Substitutions in a minibinder against a Shewanella acetyltransferase

The target was ribosomal protein S18-alanine N-acetyltransferase from an unclassified Shewanella.

Target sequence: MTRQLTGLSLSDISAMASIAQQLDYPLSETSLQGCFGALYRVSGIRVVDELVGFCICQQIIDEVTLLDICVAPAYQGQGIGCQLLQDSQQAAKQANAVVIMLEVKASNLGAQRLYQKFGFEQTGKRPNYYQTPQGREDAILMDWRID

Starting binder sequence: MRELLKEVYEKIKNILDEGFSPDDEEIVNELKEFVEELLSIVQSSEPSISTEKLMRAAKKLYRNSARLLIHRPNDDDVIEDMKEVLELIEEAVS

Predicted starting complex, target first:
């Protein structure tokens, strides 16, 4: 099936929220509305017209924060997360950023290995950063320096 | 510039003193408003050490507004970052 990587808009919020709801990372439509402004880049991958994954980045001046990558469970394991991450890295370069920064759950070893594969390096920890149903969890801080 | 910075400083300090819920989306909008005010001051000013500190404050506030929307971080992390913003503003007006 042909995959299309596109910028997303406010009309995609319901689809984005649906994908996030299927994961252990729910995002409300109100929260997603807050991520569509001049300093955000929101991209997604569609199969035909169905949104199957998205990435939310924020850039202020020369620093990018990768806030989230979500892939619908039915489409996981097919390289969609890799495509979204690579697109984000290319967009950051084109926008003259010097770094992409992110936080990821300490328990999410799969995502950490993915980020390491694409050149992100751990720069620190934030203790008890995430609230989860099981309590609080540390964040691993990772950077990709551009140059 | 000095008077407007004092207004932003006191608004941020009042939020810290009164407390806030991380789930309160009104806080996200307030942080975005503070960012807009700081960037406006920087844009209307000659580049300096003071405008660099205000720019760092704006970056920190803006990242935290996004983190509250997406990550729902620990209150202590948001509070600590906002205290650092107050320090940067104080240093910029000194």
């Amino acid at each position: 099936m042909t995959r299309q990587l596109t910028g997303l808009s406010l009309s995609d919020i319901s689809a984005m929220a649906s994908i996030a709801q299927q994961l252990d990372y729910p995002l409300s439509e109100t929260s997603l509305q807050g991520c569509f402004g001049a300093l955000y880049r929101v991209s997604g991958i569609r199969v035909v017209d169905e949104l199957v994954g998205f990435c939310i980045c924020q850039q202020i001046i020369d620093e990018v924060t990768l806030l989230d990558i979500c892939v619908a469970p039915a489409y996981q394991g097919q390289g969609i997360g890799c495509q979204l991450l690579q697109d984000s890295q290319q967009a950051a370069k084109q926008a003259n950023a010097v770094v992409i920064m992110l936080e990821v759950k300490a328990s999410n070893l799969g995502a950490q290995r993915l980020y390491q594969k694409f050149g992100f390096e751990q720069t620190g920890k934030r203790p008890n950063y995430y609230q989860t149903p099981q309590g609080r969890e540390d964040a691993i801080l990772m950077d990709w320096r551009i140059d | 510039m000095r008077e407007l910075l004092k207004e932003v400083y006191e608004k941020i300090k009042n939020i810290l003193d009164e407390g806030f819920s991380p789930d309160d989306e009104e806080i996200v909008n307030e942080l975005k408003e503070f960012v807009e005010e700081l960037l406006s001051i920087v844009q209307s000013s000659e580049p300096s050490i003071s405008t660099e500190k205000l720019m760092r404050a704006a970056k920190k506030l803006y990242r935290n507004s996004a983190r509250l929307l997406i990550h729902r971080p620990n209150d202590d992390d948001v509070i600590e970052d906002m205290k650092e913003v107050l320090e940067l503003i104080e240093e910029a007006v000194s």

All structures and outcomes came from computing and comparing predicted complexes, not from measurement.

The first trial put K32M into the starting design, the initial template, and the target was predicted to find it a looser partner. In binder helix 2, K32 had donated a hydrogen bond to the backbone of target G34. Methionine cannot do this, although the variant could not be placed reliably enough to confirm that explanation.

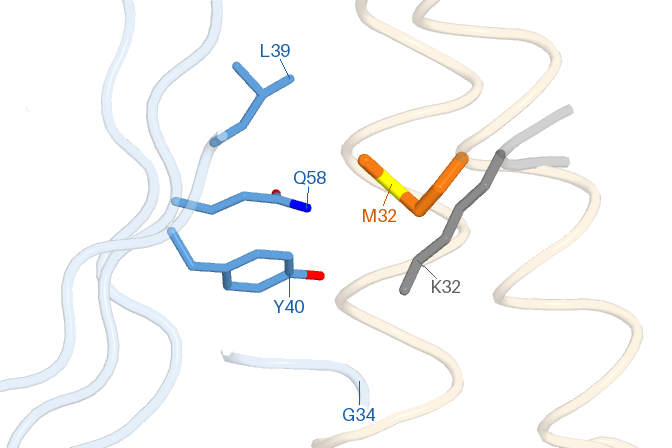
K32M near target G34, L39, Y40 and Q58, with the old side chain gray, the new one orange and target residues blue. Dashes in these pictures mark polar contacts in a single prediction; the discussion ignores those that don't recur across predictions.

For M1P, predicted binding was level with the template. Neither residue at the binder's N terminus made a lasting contact with the target.

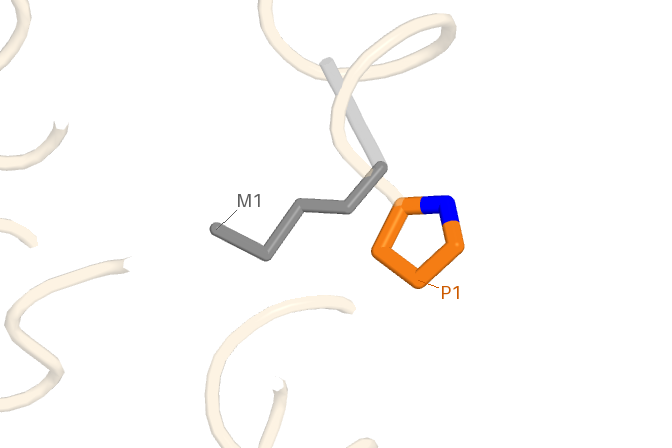
M1P, with no target residue near enough to draw.

With V28I+K32M, predicted binding went down. Binder V28 had made no consistent contact, and the variant's placement was again uncertain. K32M had been harmful alone and could account for the loss.

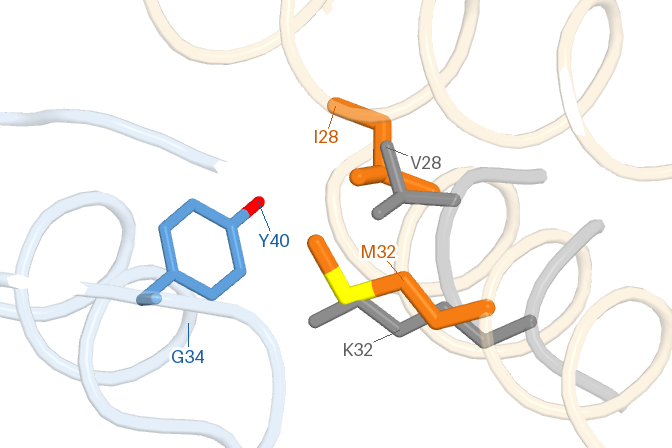
V28I+K32M near target G34 and Y40.

Following E25L+A58S, the binder was predicted to bind about as strongly as before. Leucine rested against target T30, which the glutamate had only grazed, while binder position 58 remained at the fringe of target I60.

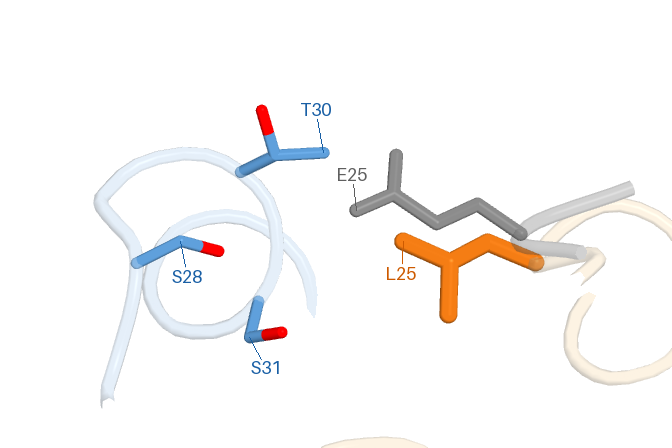
E25L near target S28, T30 and S31.

Q43R was binding-neutral in the prediction. Neither side chain at this helix 2 position engaged the target steadily, and the starting design remained the template.

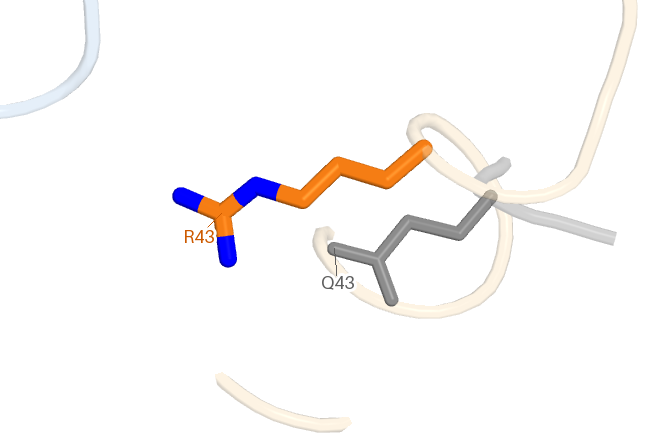
Q43R, with no target residue within drawing range.

When K60R+I70V was introduced, the target was predicted to find the binder a far tighter partner, and this became the template. Binder position 60 had no stable contact before or after. In helix 3, I70 had lain against target L27, C35, L67 and D68, with a backbone hydrogen bond to target Y25. The smaller valine kept only the L67 and D68 contacts. Some other contacts lapsed, but binder E25 gained hydrogen bonds to target S28 and S31, and binder K32 to target Y40. Less bulk may have let helix 2 settle more favorably, though neither substitution was tested alone.

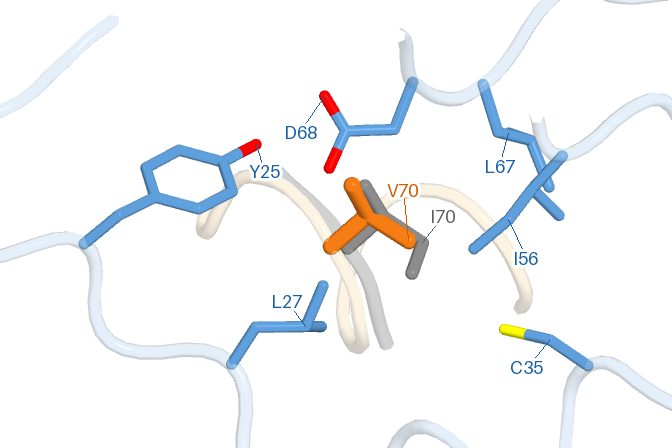
I70V among target Y25, L27, C35, I56, L67 and D68.

For Y62F+R63I, the result was a large loss of predicted binding relative to the template. Lacking the hydroxyl, binder F62 lost the hydrogen bond to target Y40 and also its contact with target I60, while staying against target L39, Y40 and Q58. Binder R63 had formed a salt bridge with target E63 and lain along target T65 and M101, whereas isoleucine scarcely reached the surface. Both substitutions removed polar interactions, and their shares of the loss could not be separated.

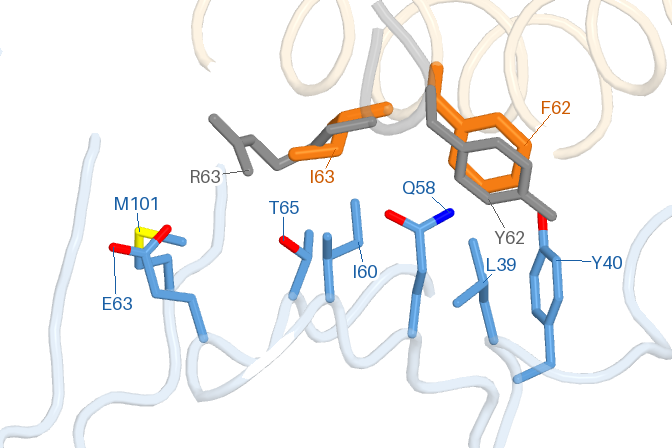
Y62F+R63I near target L39, Y40, Q58, I60, E63, T65 and M101.

With L39N, predicted binding fell. The binder's leucine had made a hydrophobic contact with target I60, but the polar asparagine only brushed target I61. The binder shifted, and its E25 lost hold of target S28, T30 and S31, suggesting that the leucine helped position helix 2.

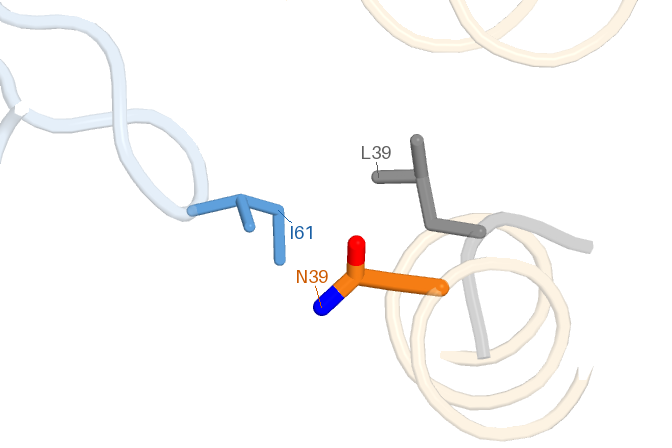
L39N near target I61, with the old binder superimposed on the new pose.

Following L69V, the binder was predicted to bind far more weakly. Valine still touched target S31, but the hydrogen bond from the binder's backbone to that serine was gone. Shorter, branched at the beta carbon and less suited to a helix, valine may have disturbed the end of helix 3.

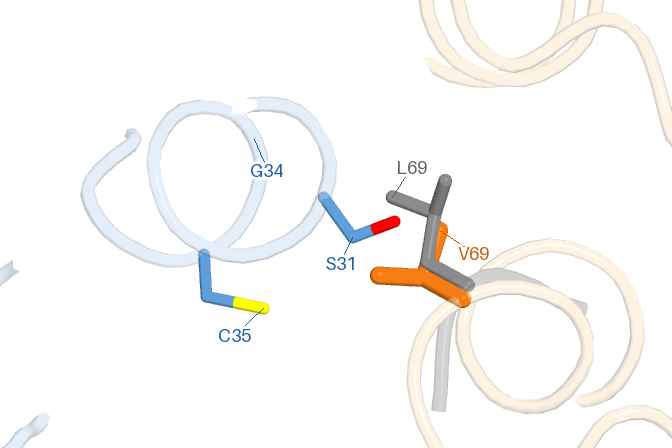
L69V near target S31, G34 and C35.

E25D+K32R was a loss for predicted binding. Aspartate preserved the hydrogen bonds to target S28 and S31, and arginine preserved those to target G34 and Y40 while adding packing there. The contacts therefore did not explain the result.

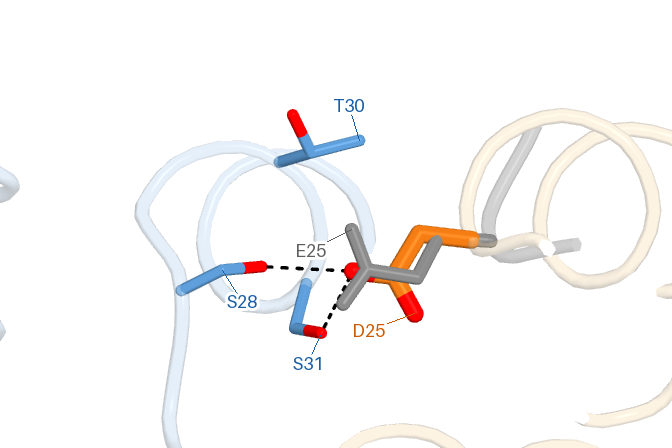
E25D near target S28, T30 and S31.

With R67A built in, the target was expected to find the binder an essentially unchanged partner. Binder R67 had formed a salt bridge with target E103 but also sat near the positive charge of target R126. Alanine removed both attraction and repulsion, which may have roughly cancelled.

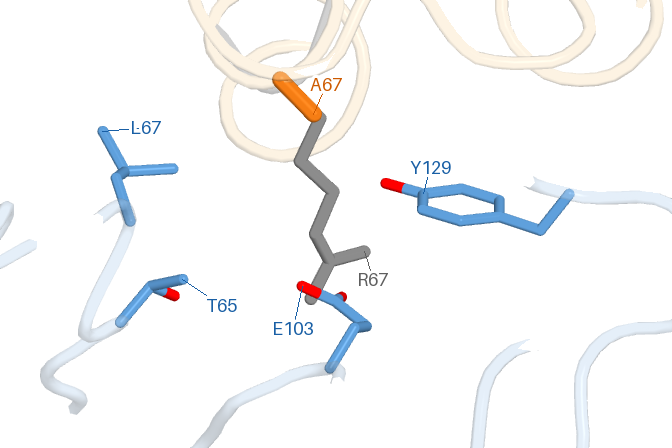
R67A near target T65, L67, E103 and Y129.

For R67I, the result was a gain in predicted binding, and the variant became the template. Like alanine, isoleucine removed the charge, but it also pressed against the ring of target Y129, which alanine had hardly reached. Binder R63 meanwhile took over the salt bridge to target E103 and hydrogen-bonded to target T65. The new packing and this rearrangement plausibly supplied the gain.

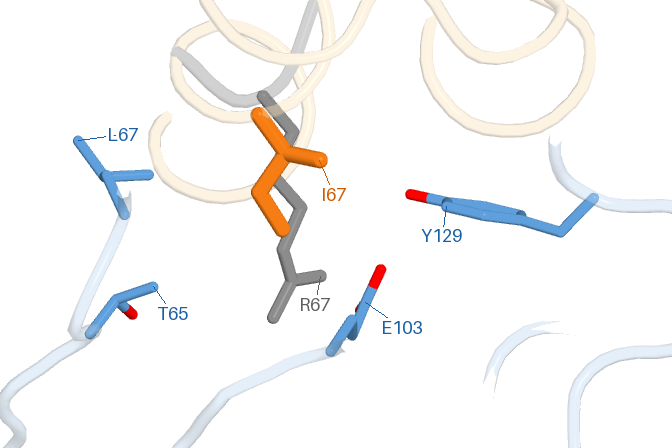
R67I near target T65, L67, E103 and Y129.

With N29I, predicted binding went up, and the substitution joined the template. In helix 2, the binder's asparagine had hydrogen-bonded to the backbone of target T30. Isoleucine instead lay across target T30 and G34. Glycine leaves room for a neighboring side chain, and covering that surface was probably worth more than a hydrogen bond for which water could compete.

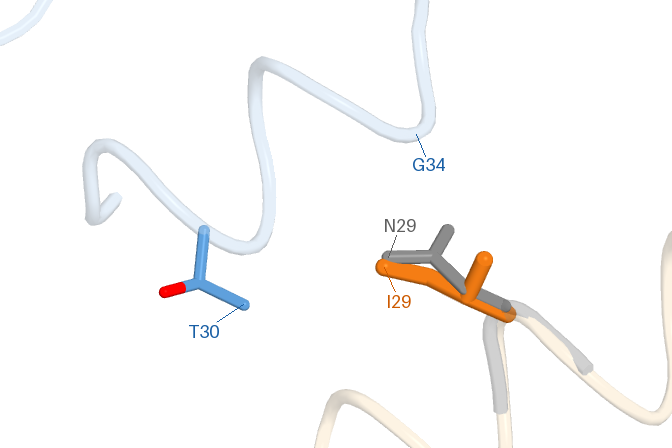
N29I near target T30 and G34.

Following R63F, the binder was predicted to bind much more weakly. The ring made contact with target T65, L67 and E103, but could replace neither arginine's hydrogen bond to T65 nor its salt bridge with E103. Binder I67 also parted from target Y129, and binder V70 from target L27. Consistent with the trial containing R63I, this site appeared to need a long, positive side chain among the target's glutamates.

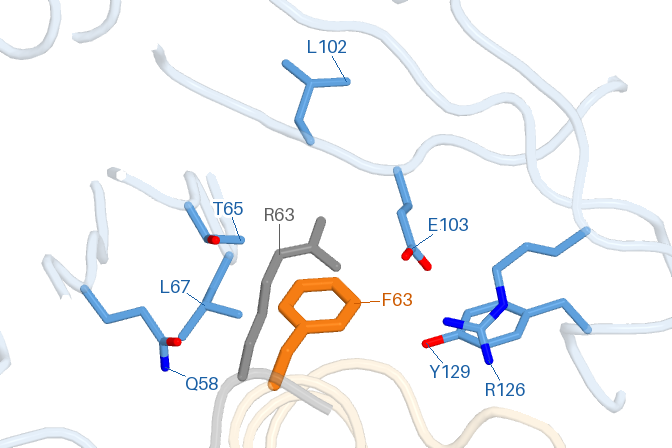
R63F near target T65, L67, E103, R126 and Y129.

Q43R, tried again on the current template, was binding-neutral in the prediction. Binder Q43 now lay against target I61, and arginine simply kept that contact.

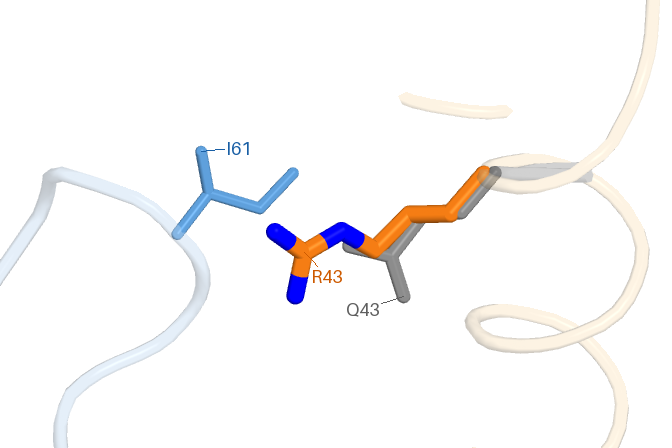
Q43R beside target I61.

When R72K was introduced, the target was predicted to find the binder much the same partner. In this binder loop, arginine had only skimmed target P26, whereas lysine hydrogen-bonded to the P26 backbone and to target S31. The cost of ordering and desolvating a flexible side chain may have offset these bonds.

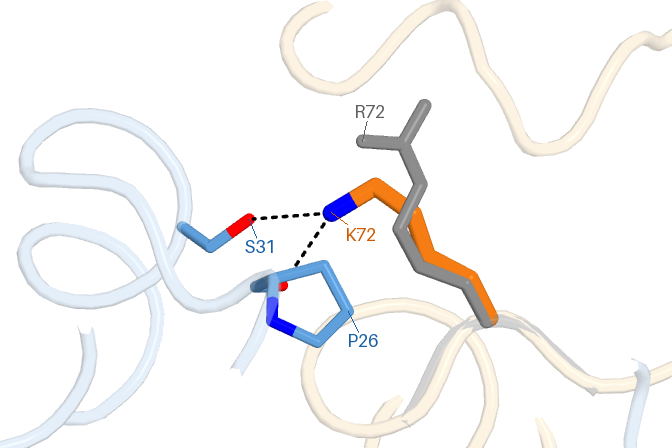
R72K near target P26 and S31.

For N74R, the predicted result was parity with the template. The binder loop kept its backbone pairing with target Y129, exchanged a hydrogen bond to the backbone of target N128 for one to that of P127, and added packing against target N128 and Y129. An attachment made through the backbone may explain this tolerance.

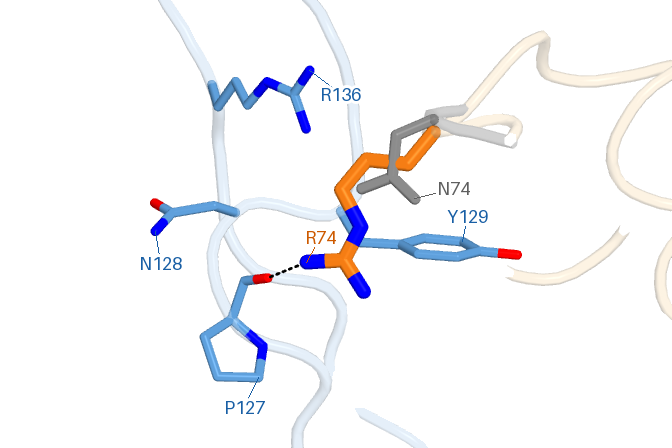
N74R near target P127, N128, Y129 and R136.

With I67L, predicted binding stayed about level, and the template was retained. The binder's leucine contacted target L67 and E103 in place of Y129. Thus a sizeable aliphatic side chain seemed to matter more here than contact with that particular ring.

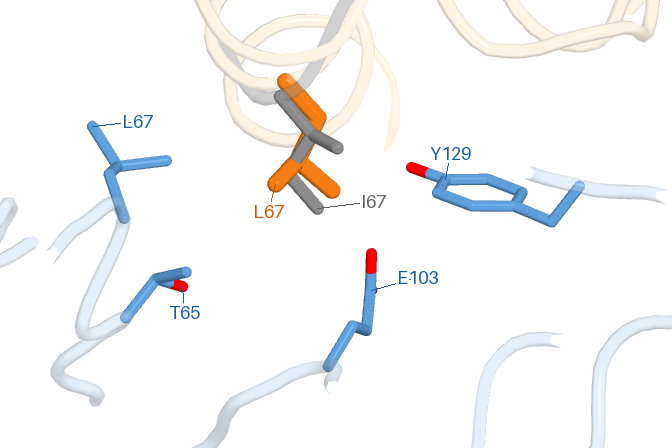
Binder I67L near target T65, L67, E103 and Y129.

The best design overall carried N29I+K60R+R67I+I70V. Its interface was modelled with confidence, and it was predicted to bind far better than the starting design.

Final binder sequence: MRELLKEVYEKIKNILDEGFSPDDEEIVIELKEFVEELLSIVQSSEPSISTEKLMRAAKRLYRNSAILLVHRPNDDDVIEDMKEVLELIEEAVS

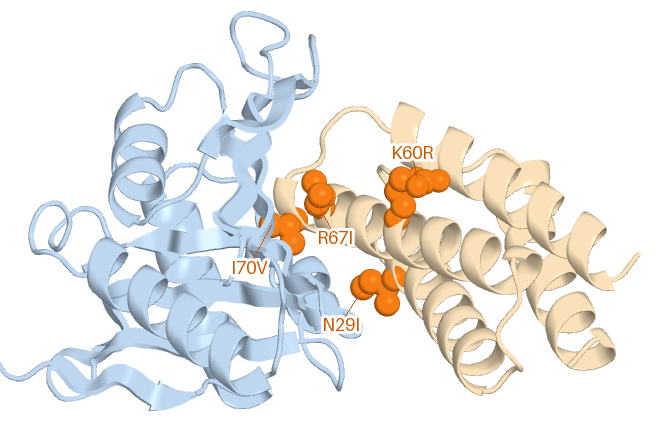
The final complex, with the target pale blue, the binder pale orange and the side chains changed from the start as orange spheres.

The predictions favored an interface built on binder helix 3 and supported by helix 2. On helix 3, they favored arginine at 63 to engage target T65 and E103, isoleucine or leucine at 67, and leucine at 69 against target S31 and G34. Tyrosine at 62, bonded to target Y40, and valine at 70, accompanied by arginine at 60, were supported only by paired substitutions. On helix 2, they favored isoleucine at 29 over target T30 and G34, lysine at 32 to bond with target G34 and Y40, and leucine at 39 against target I60, with glutamate retained at 25 beside target S28 and S31.

Binder positions 1, 43, 72 and 74 tolerated the replacements tried. The predictions argued against hydrophobic replacements for binder K32 or R63, asparagine at 39, valine at 69, and the seemingly conservative pair E25D+K32R.